Nanobody mutants against a Devosia antibiotic biosynthesis monooxygenase

The target was an antibiotic biosynthesis monooxygenase from Devosia sp., possibly a single domain of the protein. The site lay where a largely helical stretch of the target met several of its β-strands, and it presented a mixture of aromatic, aliphatic and charged side chains. All structures and outcomes described here are computational predictions, and none has been tested at the bench.

Target sequence: MRFINIWFKCRPGEAEQLLAIFRPMLPWIRARDGVLYFEPSLRDAEPDTVLVSECFASDAAHAAMWATPEFRRVGDALDRLVISRRVDVHHADTVLTDMRGDDPPDAGTGRLPPQTPADPP

Starting nanobody: QVQLQESGGGLVQPGGSLRLSCAASGFTFSDYYMRWYRQAPGEEREFVAFISGDGSVTNYADSVKGRFTISRDNGKNTLYLQMNSLKPEDTAVYFCVAENEARSSSWGQGTQVTVSS

Predicted structure:
Amino acid sequence: MRFINIWFKCRPGEAEQLLAIFRPMLPWIRARDGVLYFEPSLRDAEPDTVLVSECFASDAAHAAMWATPEFRRVGDALDRLVISRRVDVHHADTVLTDMRGDDPPDAGTGRLPPQTPADPP
Amino acid sequence: QVQLQESGGGLVQPGGSLRLSCAASGFTFSDYYMRWYRQAPGEEREFVAFISGDGSVTNYADSVKGRFTISRDNGKNTLYLQMNSLKPEDTAVYFCVAENEARSSSWGQGTQVTVSS
């Protein structure tokens, strides 16, 4: 699996416009073969930054979407608003999901409990 | 710093062939997606072809499918465009473009292709 976080910085007041570039394309993006998720979001503490969290089944799935004219048009639209960007790329075999149920305030640190260190895949 | 230098352009008759090259330096070439774009006088830049870092994924504009072939040699840090069955409408300046995963693009200076009798 290929995980990508992209931080797009824009000019003050333009973050909603940046999100609006993605919004109509999300159904098309999420329908691409090997797109596991694609999630643009605002960053509360950094209002001029849009975080896009992406997961692809493989490097080839990522390249296949990037090769399309539809996604290229998304990139061209972003270039008019984005003043800087940072990309982190990760490769992983599995995802662990921990759901704490109903009460968010108790987890003010946002950290999982210490894990048992010898838990193999 | 990303550096891209196109070559292989020239004058050719309709139905002829050309091979464009793009020499790359200043970055890890195999980590970058590569594209060819072209621009005719008075027109906007037009997508021509795409190739992934390892070459496993390619895509073409409909106007060039079956006539143009994009390839790369990661050992020589070179991108290629084989252009066959050239038509007058293929006349343009052709640009090599390197793209990283952040959608940041670096452009070459271009090479002129002229298809004329």
């Amino acid at each position: 699996m290929r995980f990508i976080n992209i931080w797009f910085k824009c000019r003050p007041g333009e973050a909603e416009q940046l999100l609006a570039i993605f919004r109509p394309m999300l159904p098309w993006i999420r329908a691409r073969d090997g797109v596991l998720y694609f999630e643009p979001s605002l960053r509360d503490a950094e209002p001029d930054t849009v975080l896009v969290s992406e997961c692809f089944a493989s490097d080839a799935a990522h390249a296949a979407m990037w090769a399309t004219p539809e996604f290229r048009r998304v990139g061209d639209a972003l270039d008019r608003l984005v003043i800087s960007r940072r990309v982190d790329v990760h490769h992983a075999d599995t995802v662990l999901t921990d759901m704490r149920g109903d009460d968010p305030p108790d987890a003010g640190t946002g950290r999982l409990p210490p894990q048992t260190p010898a838990d193999p895949p | 710093q990303v550096q891209l230098q196109e070559s292989g352009g020239g004058l050719v008759q309709p139905g002829g062939s050309l091979r464009l090259s793009c020499a790359a330096s200043g970055f890890t070439f195999s980590d970058y997606y590569m594209r060819w774009y072209r621009q005719a006088p008075g027109e906007e830049r037009e997508f021509v072809a795409f190739i992934s870092g390892d070459g496993s994924v390619t895509n073409y504009a409909d106007s060039v499918k079956g006539r143009f072939t994009i390839s790369r040699d990661n050992g020589k840090n070179t991108l290629y465009l084989q252009m066959n069955s050239l038509k007058p409408e293929d006349t343009a300046v052709y640009f090599c473009v390197a793209e990283n995963e952040a959608r940041s693009s670096s452009w070459g200076q271009g090479t002129q292709v002229t298809v004329s009798s």

Residues are numbered sequentially along each chain, without an antibody numbering scheme. In the starting model, the nanobody's CDR1 and CDR2 lay against the target helix bearing H62, A63, W66 and A67, while framework residues Y37 and F47 met the target's R72. CDR3 reached across to the target strands at R2, R85 and V87. Every mutation was made in the nanobody, and each mutant was built on and compared with the best design up to that point, called the parent.

1. In silico, the V57Y mutant's affinity declined relative to the parent. In CDR2, V57 had rested against the target's A63, and the tyrosine spread further along the helix to cover A64 and A67 as well. The contacts did not explain the decline, but they showed that covering more surface need not improve a design.

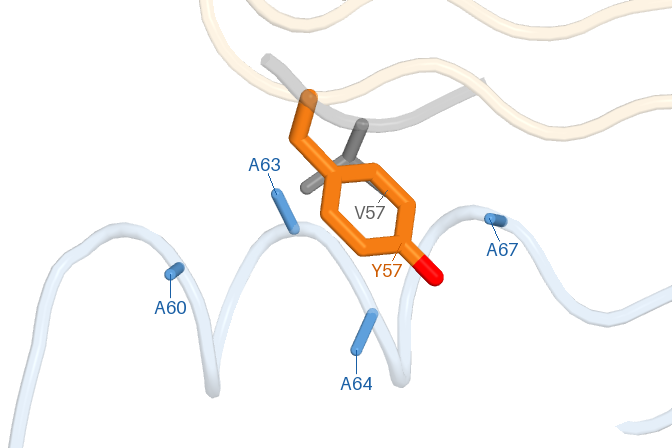
V57Y beside target residues A60, A63, A64 and A67, with the old side chain in gray, the new one in orange and the target's residues in blue. Throughout, dashed lines are the polar contacts of just the one model drawn; the text counts only contacts that most of the models share.

2. For S105K, the model predicted improved binding to the target. This CDR3 serine had made no lasting contact, whereas the lysine formed salt bridges with D76 and D79 on a target helix. Elsewhere in CDR3, E101 settled against the target's V87 and E99 left its W66. The likely source of the gain was a long, positively charged side chain reaching an acidic patch that serine had left unused. S105K was carried forward.

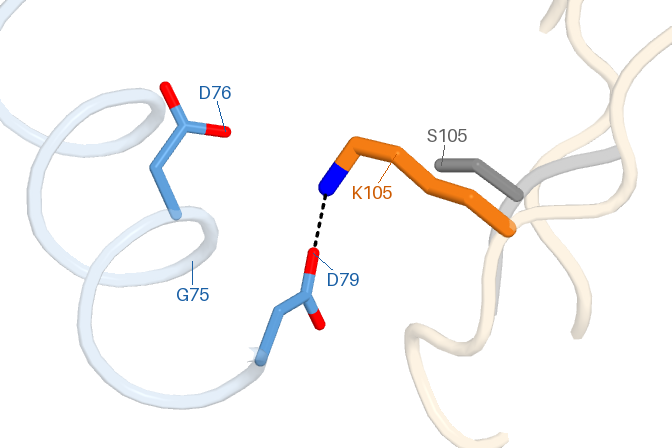
S105K with target residues G75, D76 and D79.

3. Relative to the parent, N59I with R103K weakened the predicted association. In CDR2, isoleucine kept position 59 against the target's A67 but could not make the asparagine's hydrogen bond to that residue's backbone. In CDR3, lysine preserved the packing on target W66 and F71 and the main-chain bond to R85, and added G75, but lacked the salt bridge that R103 had made with target E54 in the parent. Each mutation gave up a polar interaction, so either could have been responsible.

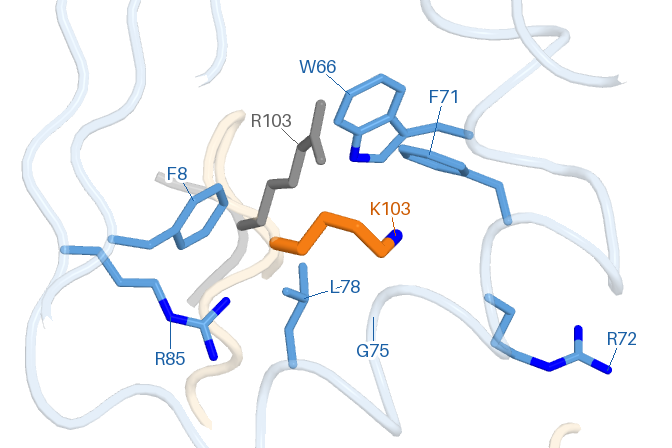
R103K among target residues F8, W66, F71, G75, L78 and R85.

4. The computed affinity of the Y33W, E101G mutant fell far below the parent's, and the model could not place it reliably on the target. Y33 in CDR1 had packed against the target's H62, A63 and W66, hydrogen-bonding to H62 and to the A63 backbone. E101 had lain over target V87 and V89. Tryptophan is bulkier than tyrosine and lacks its hydroxyl, while glycine removes a side chain and loosens a loop. Both were plausible liabilities, and this mutant could not separate them.

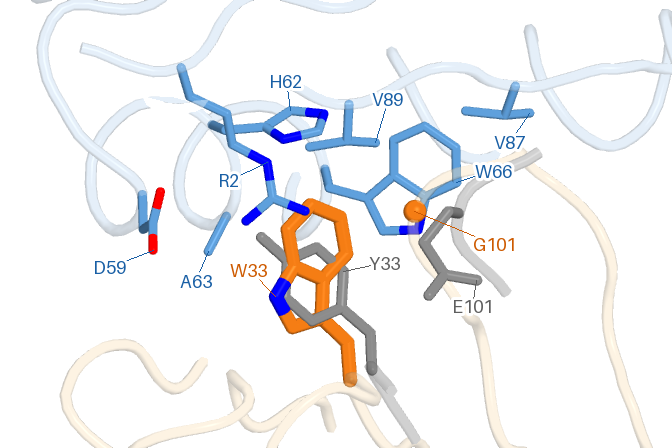
Y33W and E101G with target residues R2, H62, A63, W66, V87 and V89.

5. Modelled binding was severely impaired by F50L with S104L, again with no dependable pose. F50 in CDR2 had covered the target's W66 and A67, and S104 in CDR3 had only grazed its R85. Leucine may have been a poor substitute for a flat ring against the tryptophan, or too large at 104, but there were no trustworthy new contacts to judge by.

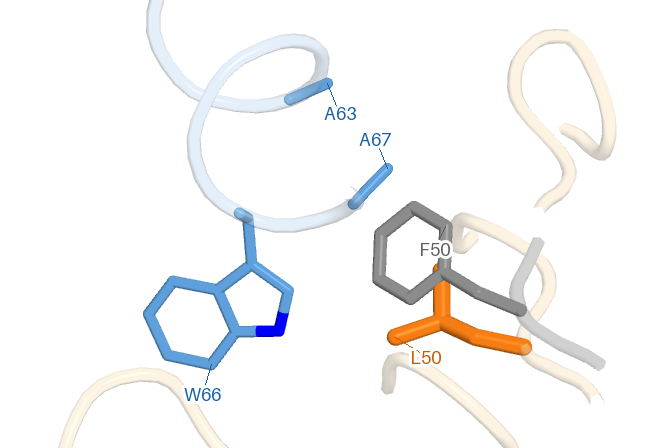
F50L near target residues A63, W66 and A67.

6. A102S left the predicted association essentially where it was in the parent. Like alanine, serine at this CDR3 position packed against the target's R85 and V87 and made a main-chain hydrogen bond to R85, although the neighboring E101 slipped off V87. A bond made by the backbone can survive a small change of side chain, which probably explains the tolerance. The mutation was not kept at this stage.

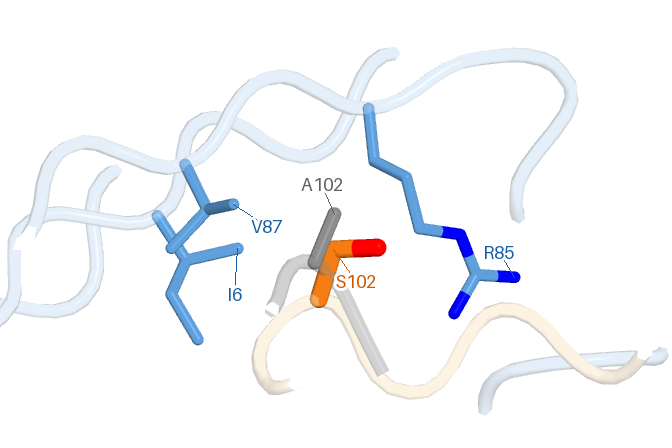
A102S beside target residues I6, R85 and V87.

7. In silico, the R35P, F50M mutant lost a great deal of affinity. R35 in CDR1 had sat near the like-charged target R72, but it had also hydrogen-bonded to the backbone of target W66. Proline lost that bond and scarcely reached R72, while methionine at 50 kept A67 and let go of W66. In the framework, Y37 gained hydrogen bonds to target R72 and D76, and E44 a salt bridge to R80. These evidently did not compensate for the weaker hold on W66, or for any strain from placing proline in a β-strand.

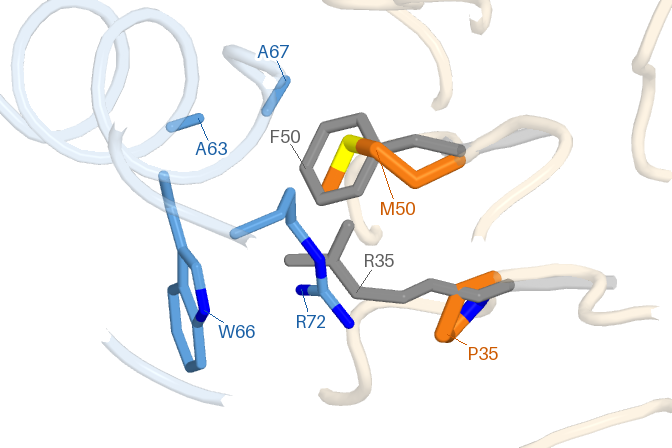
R35P and F50M with target residues A63, W66, A67 and R72.

8. The model returned much poorer binding for R35Y with N59R. Tyrosine at 35 only brushed the target's W66 and R72, and arginine at 59 lay against A67, so the hydrogen bonds to the backbone of W66 and A67 were gone. The nanobody's E99 picked up a hydrogen bond to W66, but its K105 lost the salt bridge to target D76. Removing the apparent repulsion at R72 had again failed to rescue a double mutant, which suggested that the bonds to the target's main chain mattered more.

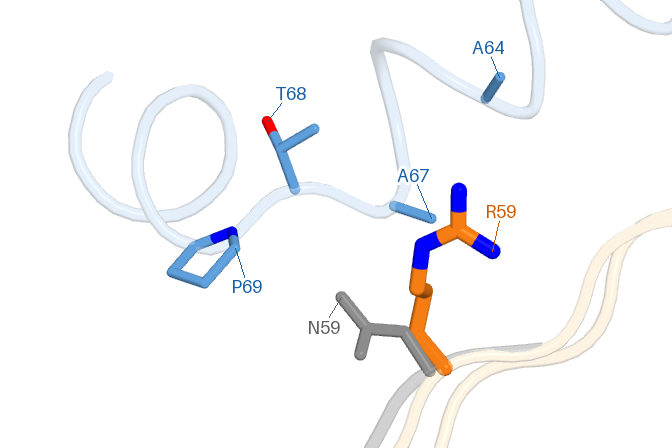
N59R near target residues A64, A67, T68 and P69.

9. Relative to the parent, V57K made little difference to the predicted association. The lysine packed on the target's A63 and A64 without finding a charged partner. Elsewhere, the nanobody's Y37 gained a hydrogen bond to target D76 and its E101 left V87. Position 57 thus seemed to accept a flexible side chain more readily than a rigid ring, though neither bettered valine, which stayed.

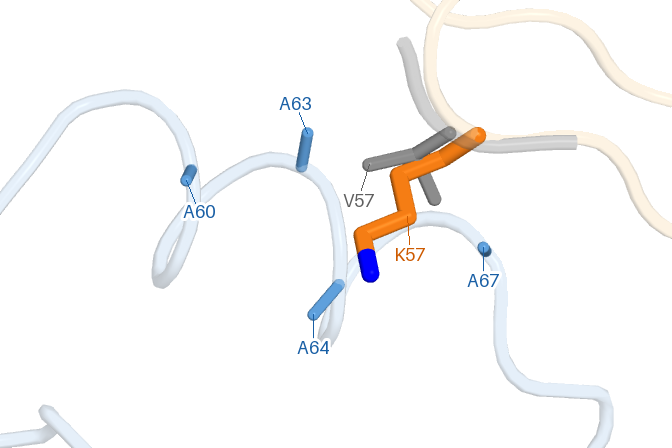
V57K beside target residues A60, A63, A64 and A67.

10. Computed affinity dropped steeply for the F50R, N59L mutant, for which no convincing pose emerged. The pair put a charge where a phenyl ring had covered the target's W66 and A67, and removed the amide that had bonded to the A67 backbone. This fitted the earlier losses involving these CDR2 positions, although neither had been changed alone.

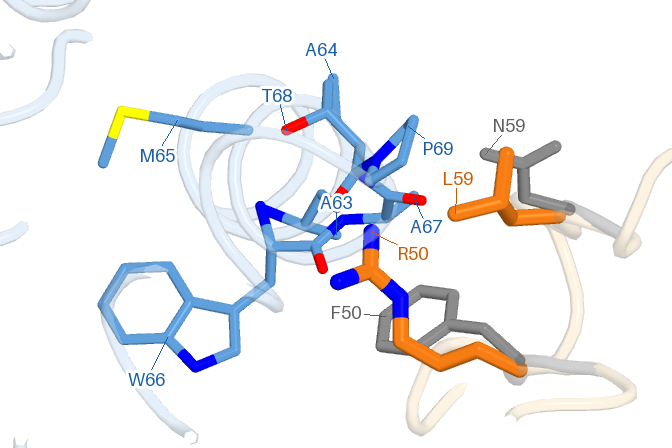
F50R and N59L, with the mutant superposed on the parent's pose, near target residues A63, W66, A67 and P69.

11. For G53K with R103Y, the prediction was improved binding. Tyrosine at 103 kept the packing on the target's W66 and F71 and the main-chain bond to R85, and extended to I6, F8 and L78. It also replaced the salt bridge to target E54 with a hydrogen bond. That chemistry suited a greasy pocket with a carboxylate in it: a ring for the walls and a hydroxyl for the acid. The nanobody's E101 moved from target V87 to I4, and its S104 settled on R85. In CDR2, where glycine had made no stable contact, K53 merely approached the like-charged target R2. The tyrosine looked the likelier contributor, but the mutations came as a pair, and both were carried forward.

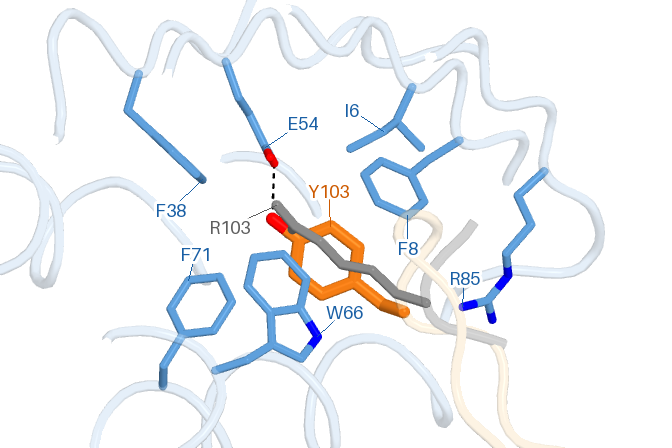
R103Y among target residues I6, F8, F38, E54, W66, F71 and R85.

12. E101L with S104G weakened the modelled association relative to the new parent. E101 had formed a salt bridge with the target's R2 while lying on I4 and V89. Leucine packed on I4, H62, W66 and V87 but could not pair with the arginine, and glycine at 104 retained only a glancing contact with target R85. The rest of CDR3 was affected too: A102 lost its main-chain bond and packing with R85, and Y103 lost target I6, while E99 regained W66. The glutamate may therefore have helped hold the loop in register.

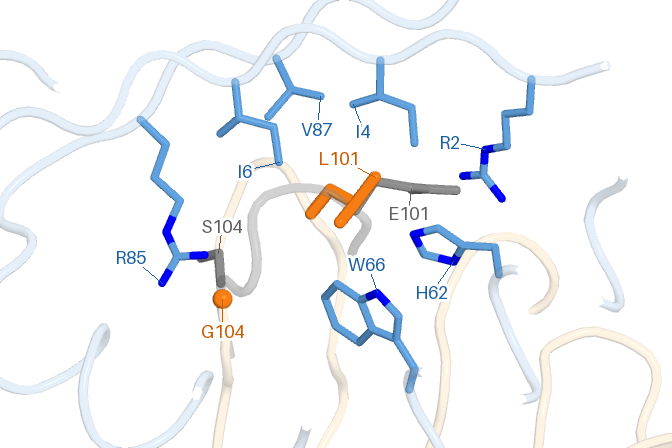
E101L and S104G with target residues R2, I4, H62, W66, R85 and V87.

13. In silico, the K53Q, S104I mutant's affinity declined sharply. Glutamine removed the positive charge near the target's R2 and hardly touched it, and isoleucine packed on target R85 as serine had. The contacts offered no explanation for so large a loss. A bulky, β-branched residue at 104 might have constrained the loop, as leucine there had also been part of a poor mutant, but a contribution from K53Q could not be excluded.

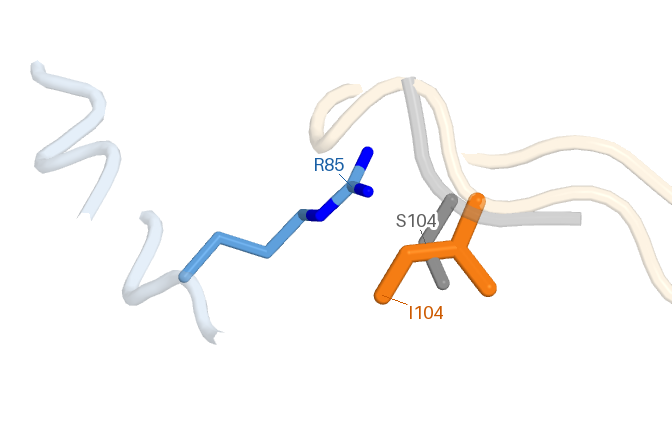
S104I beside target residue R85.

14. With S104G alone, predicted binding was about unchanged. Glycine only skimmed the target's D79 and R85, where serine had packed on R85. Meanwhile the nanobody's E101 gained contact with target H62, and its Y103 lost the main-chain bond to R85. The serine side chain appeared dispensable, which pointed to E101L as the main cause of the decline in mutant 12. The parent was retained.

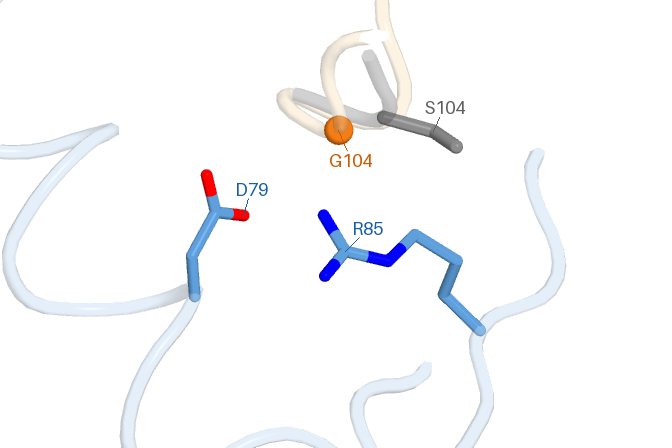
S104G near target residues D79 and R85.

15. Relative to the parent, Y103L with K105S did not appreciably alter the computed association. Leucine held the target's W66 and F71, added G75 and kept the main-chain bond to R85, but gave up I6, F8, L78 and E54. Serine at 105 traded the salt bridges to target D76 and D79 for a hydrogen bond to R72. New contacts appeared around them: the nanobody's E99 paired with R72, Y33 bonded to R2 and E101 met H62, while F47 left R72 and S104 left R85. This rearrangement may have offset the losses, so tyrosine and lysine were not the only workable combination. The parent nevertheless stayed.

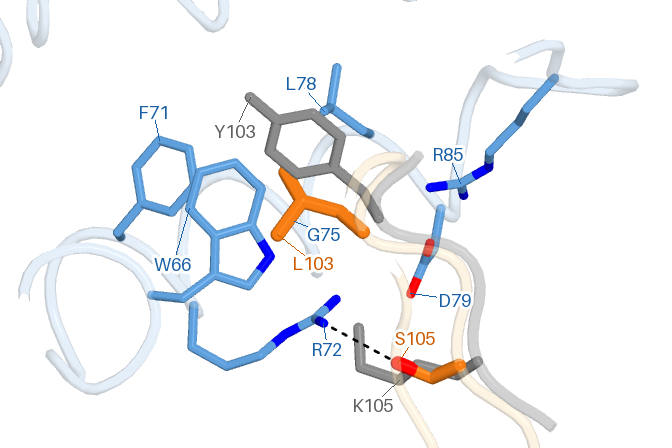
Y103L and K105S with target residues W66, F71, R72, G75, D79 and R85.

16. The Y103R reversion had lower predicted affinity than the parent. Arginine still packed on the target's W66 and F71 and kept the main-chain bond to R85, but it did not engage I6, F8, L78 or E54. Because K53 remained in place, this mutant isolated the advantage of tyrosine over arginine, most likely a better fit to a largely hydrophobic pocket.

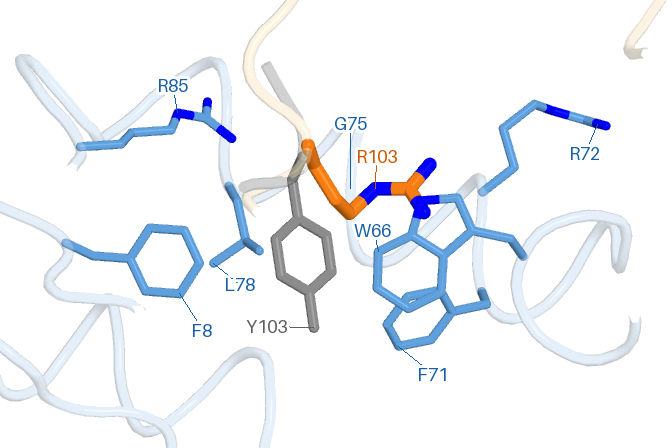
Y103R among target residues F8, W66, F71, G75, L78 and R85.

17. The model indicated greatly impaired binding for F50V with A102W. Valine reached the target's A67 but not W66. Tryptophan kept the main-chain bond to target R85 and spread over I6, V87 and V89, while the nanobody's E101 lost I4 and V89 and moved against H62. New packing and a hydrogen bond from its E99 to W66 did not make up the difference. The missing ring at 50 and crowding within CDR3 were both credible causes.

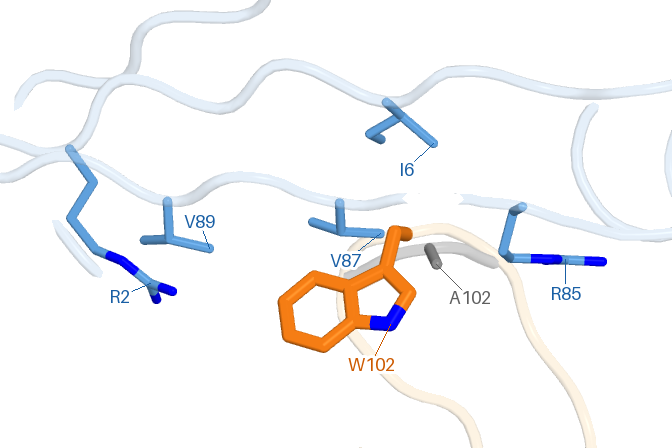
A102W with target residues R2, I6, R85, V87 and V89.

18. Relative to the parent, A102S with S104G strengthened the predicted association. Serine kept alanine's contacts with the target's R85 and V87, including the main-chain bond, and glycine was left just brushing R85. The gains lay next door, where the nanobody's E101 packed on target H62 and its Y103 on E54. Each mutation had been neutral alone, A102S on an earlier parent, so the benefit seemed to depend on context. Perhaps the small residues flanking the tyrosine together let it seat better. Both were carried forward.

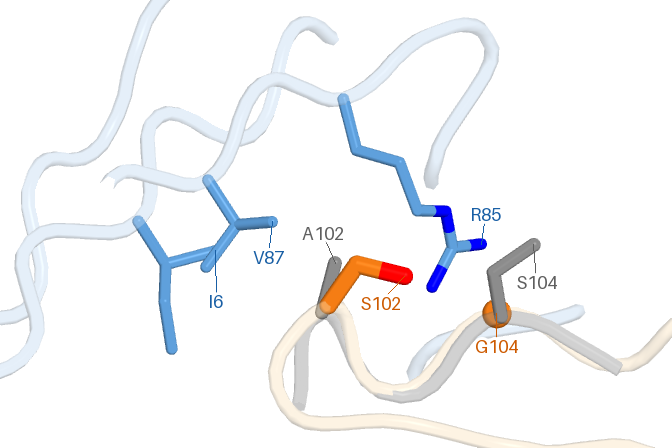
A102S and S104G with target residues I6, R85 and V87.

19. In silico, the S102Y, Y103L mutant's affinity was far below the parent's. Tyrosine at 102 lay on the target's V87 and V89 and lost the bond to R85. Y103 had filled the pocket formed by target I6, F8, F22, E54, W66, F71 and L78, but leucine made no persistent contact at all. The nanobody's E101 also shifted from target I4 and V89 to W66. Since leucine had occupied part of the pocket in mutant 15, the large residue at 102 probably displaced the loop, although the backgrounds differed.

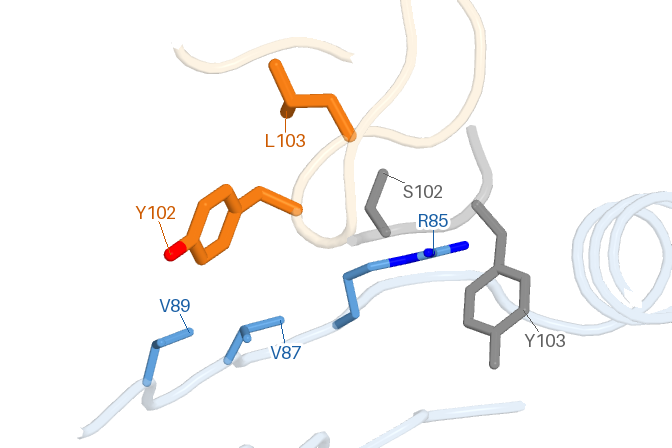
S102Y and Y103L, with the parent superposed on the mutant's pose, near target residues R85, V87 and V89.

The best design was mutant 18, carrying G53K, A102S, R103Y, S104G and S105K. Its predicted binding was far better than that of the starting nanobody, and its interface was modelled with confidence.

Final nanobody: QVQLQESGGGLVQPGGSLRLSCAASGFTFSDYYMRWYRQAPGEEREFVAFISKDGSVTNYADSVKGRFTISRDNGKNTLYLQMNSLKPEDTAVYFCVAENESYGKSWGQGTQVTVSS

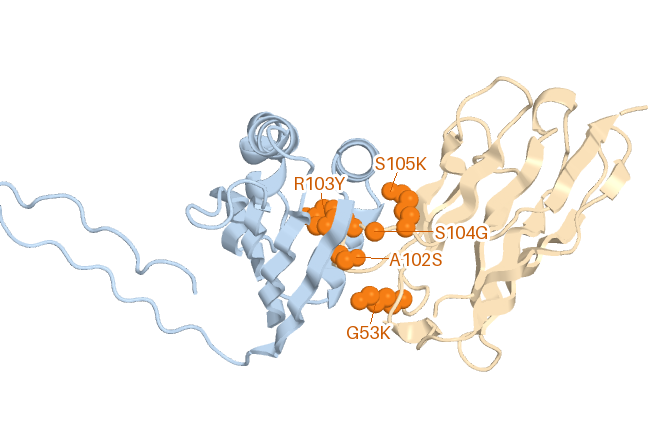
The final complex, with the target in pale blue, the nanobody in pale orange and the side chains that differ from the start as orange spheres.

Taken together, the predictions favored a CDR3 with tyrosine at 103, its ring in the target's hydrophobic pocket and its hydroxyl available to E54. On either side they favored small residues, with serine at 102 lying close enough for a backbone bond to target R85, and glycine at 104. Complementary charges completed the loop: glutamate at 101 for the target's R2 and lysine at 105 for its D76 and D79. Leucine at 103 with serine at 105 held level in one background, while K53 had no demonstrated benefit of its own.

Against the target helix around W66, the predictions favored keeping the nanobody's aromatic Y33 and F50 and its hydrogen-bond donors R35 and N59, with framework Y37 and F47 meeting target D76 and R72. Every mutant that altered 33, 35, 50 or 59 fared worse, though always with a second mutation present. The same caveat applied to bulky residues at 102 or 104. Those changes, along with tyrosine at 57, arginine at 103 and loss of the acid at 101, were what the predictions argued against, even where the new side chain touched more of the target.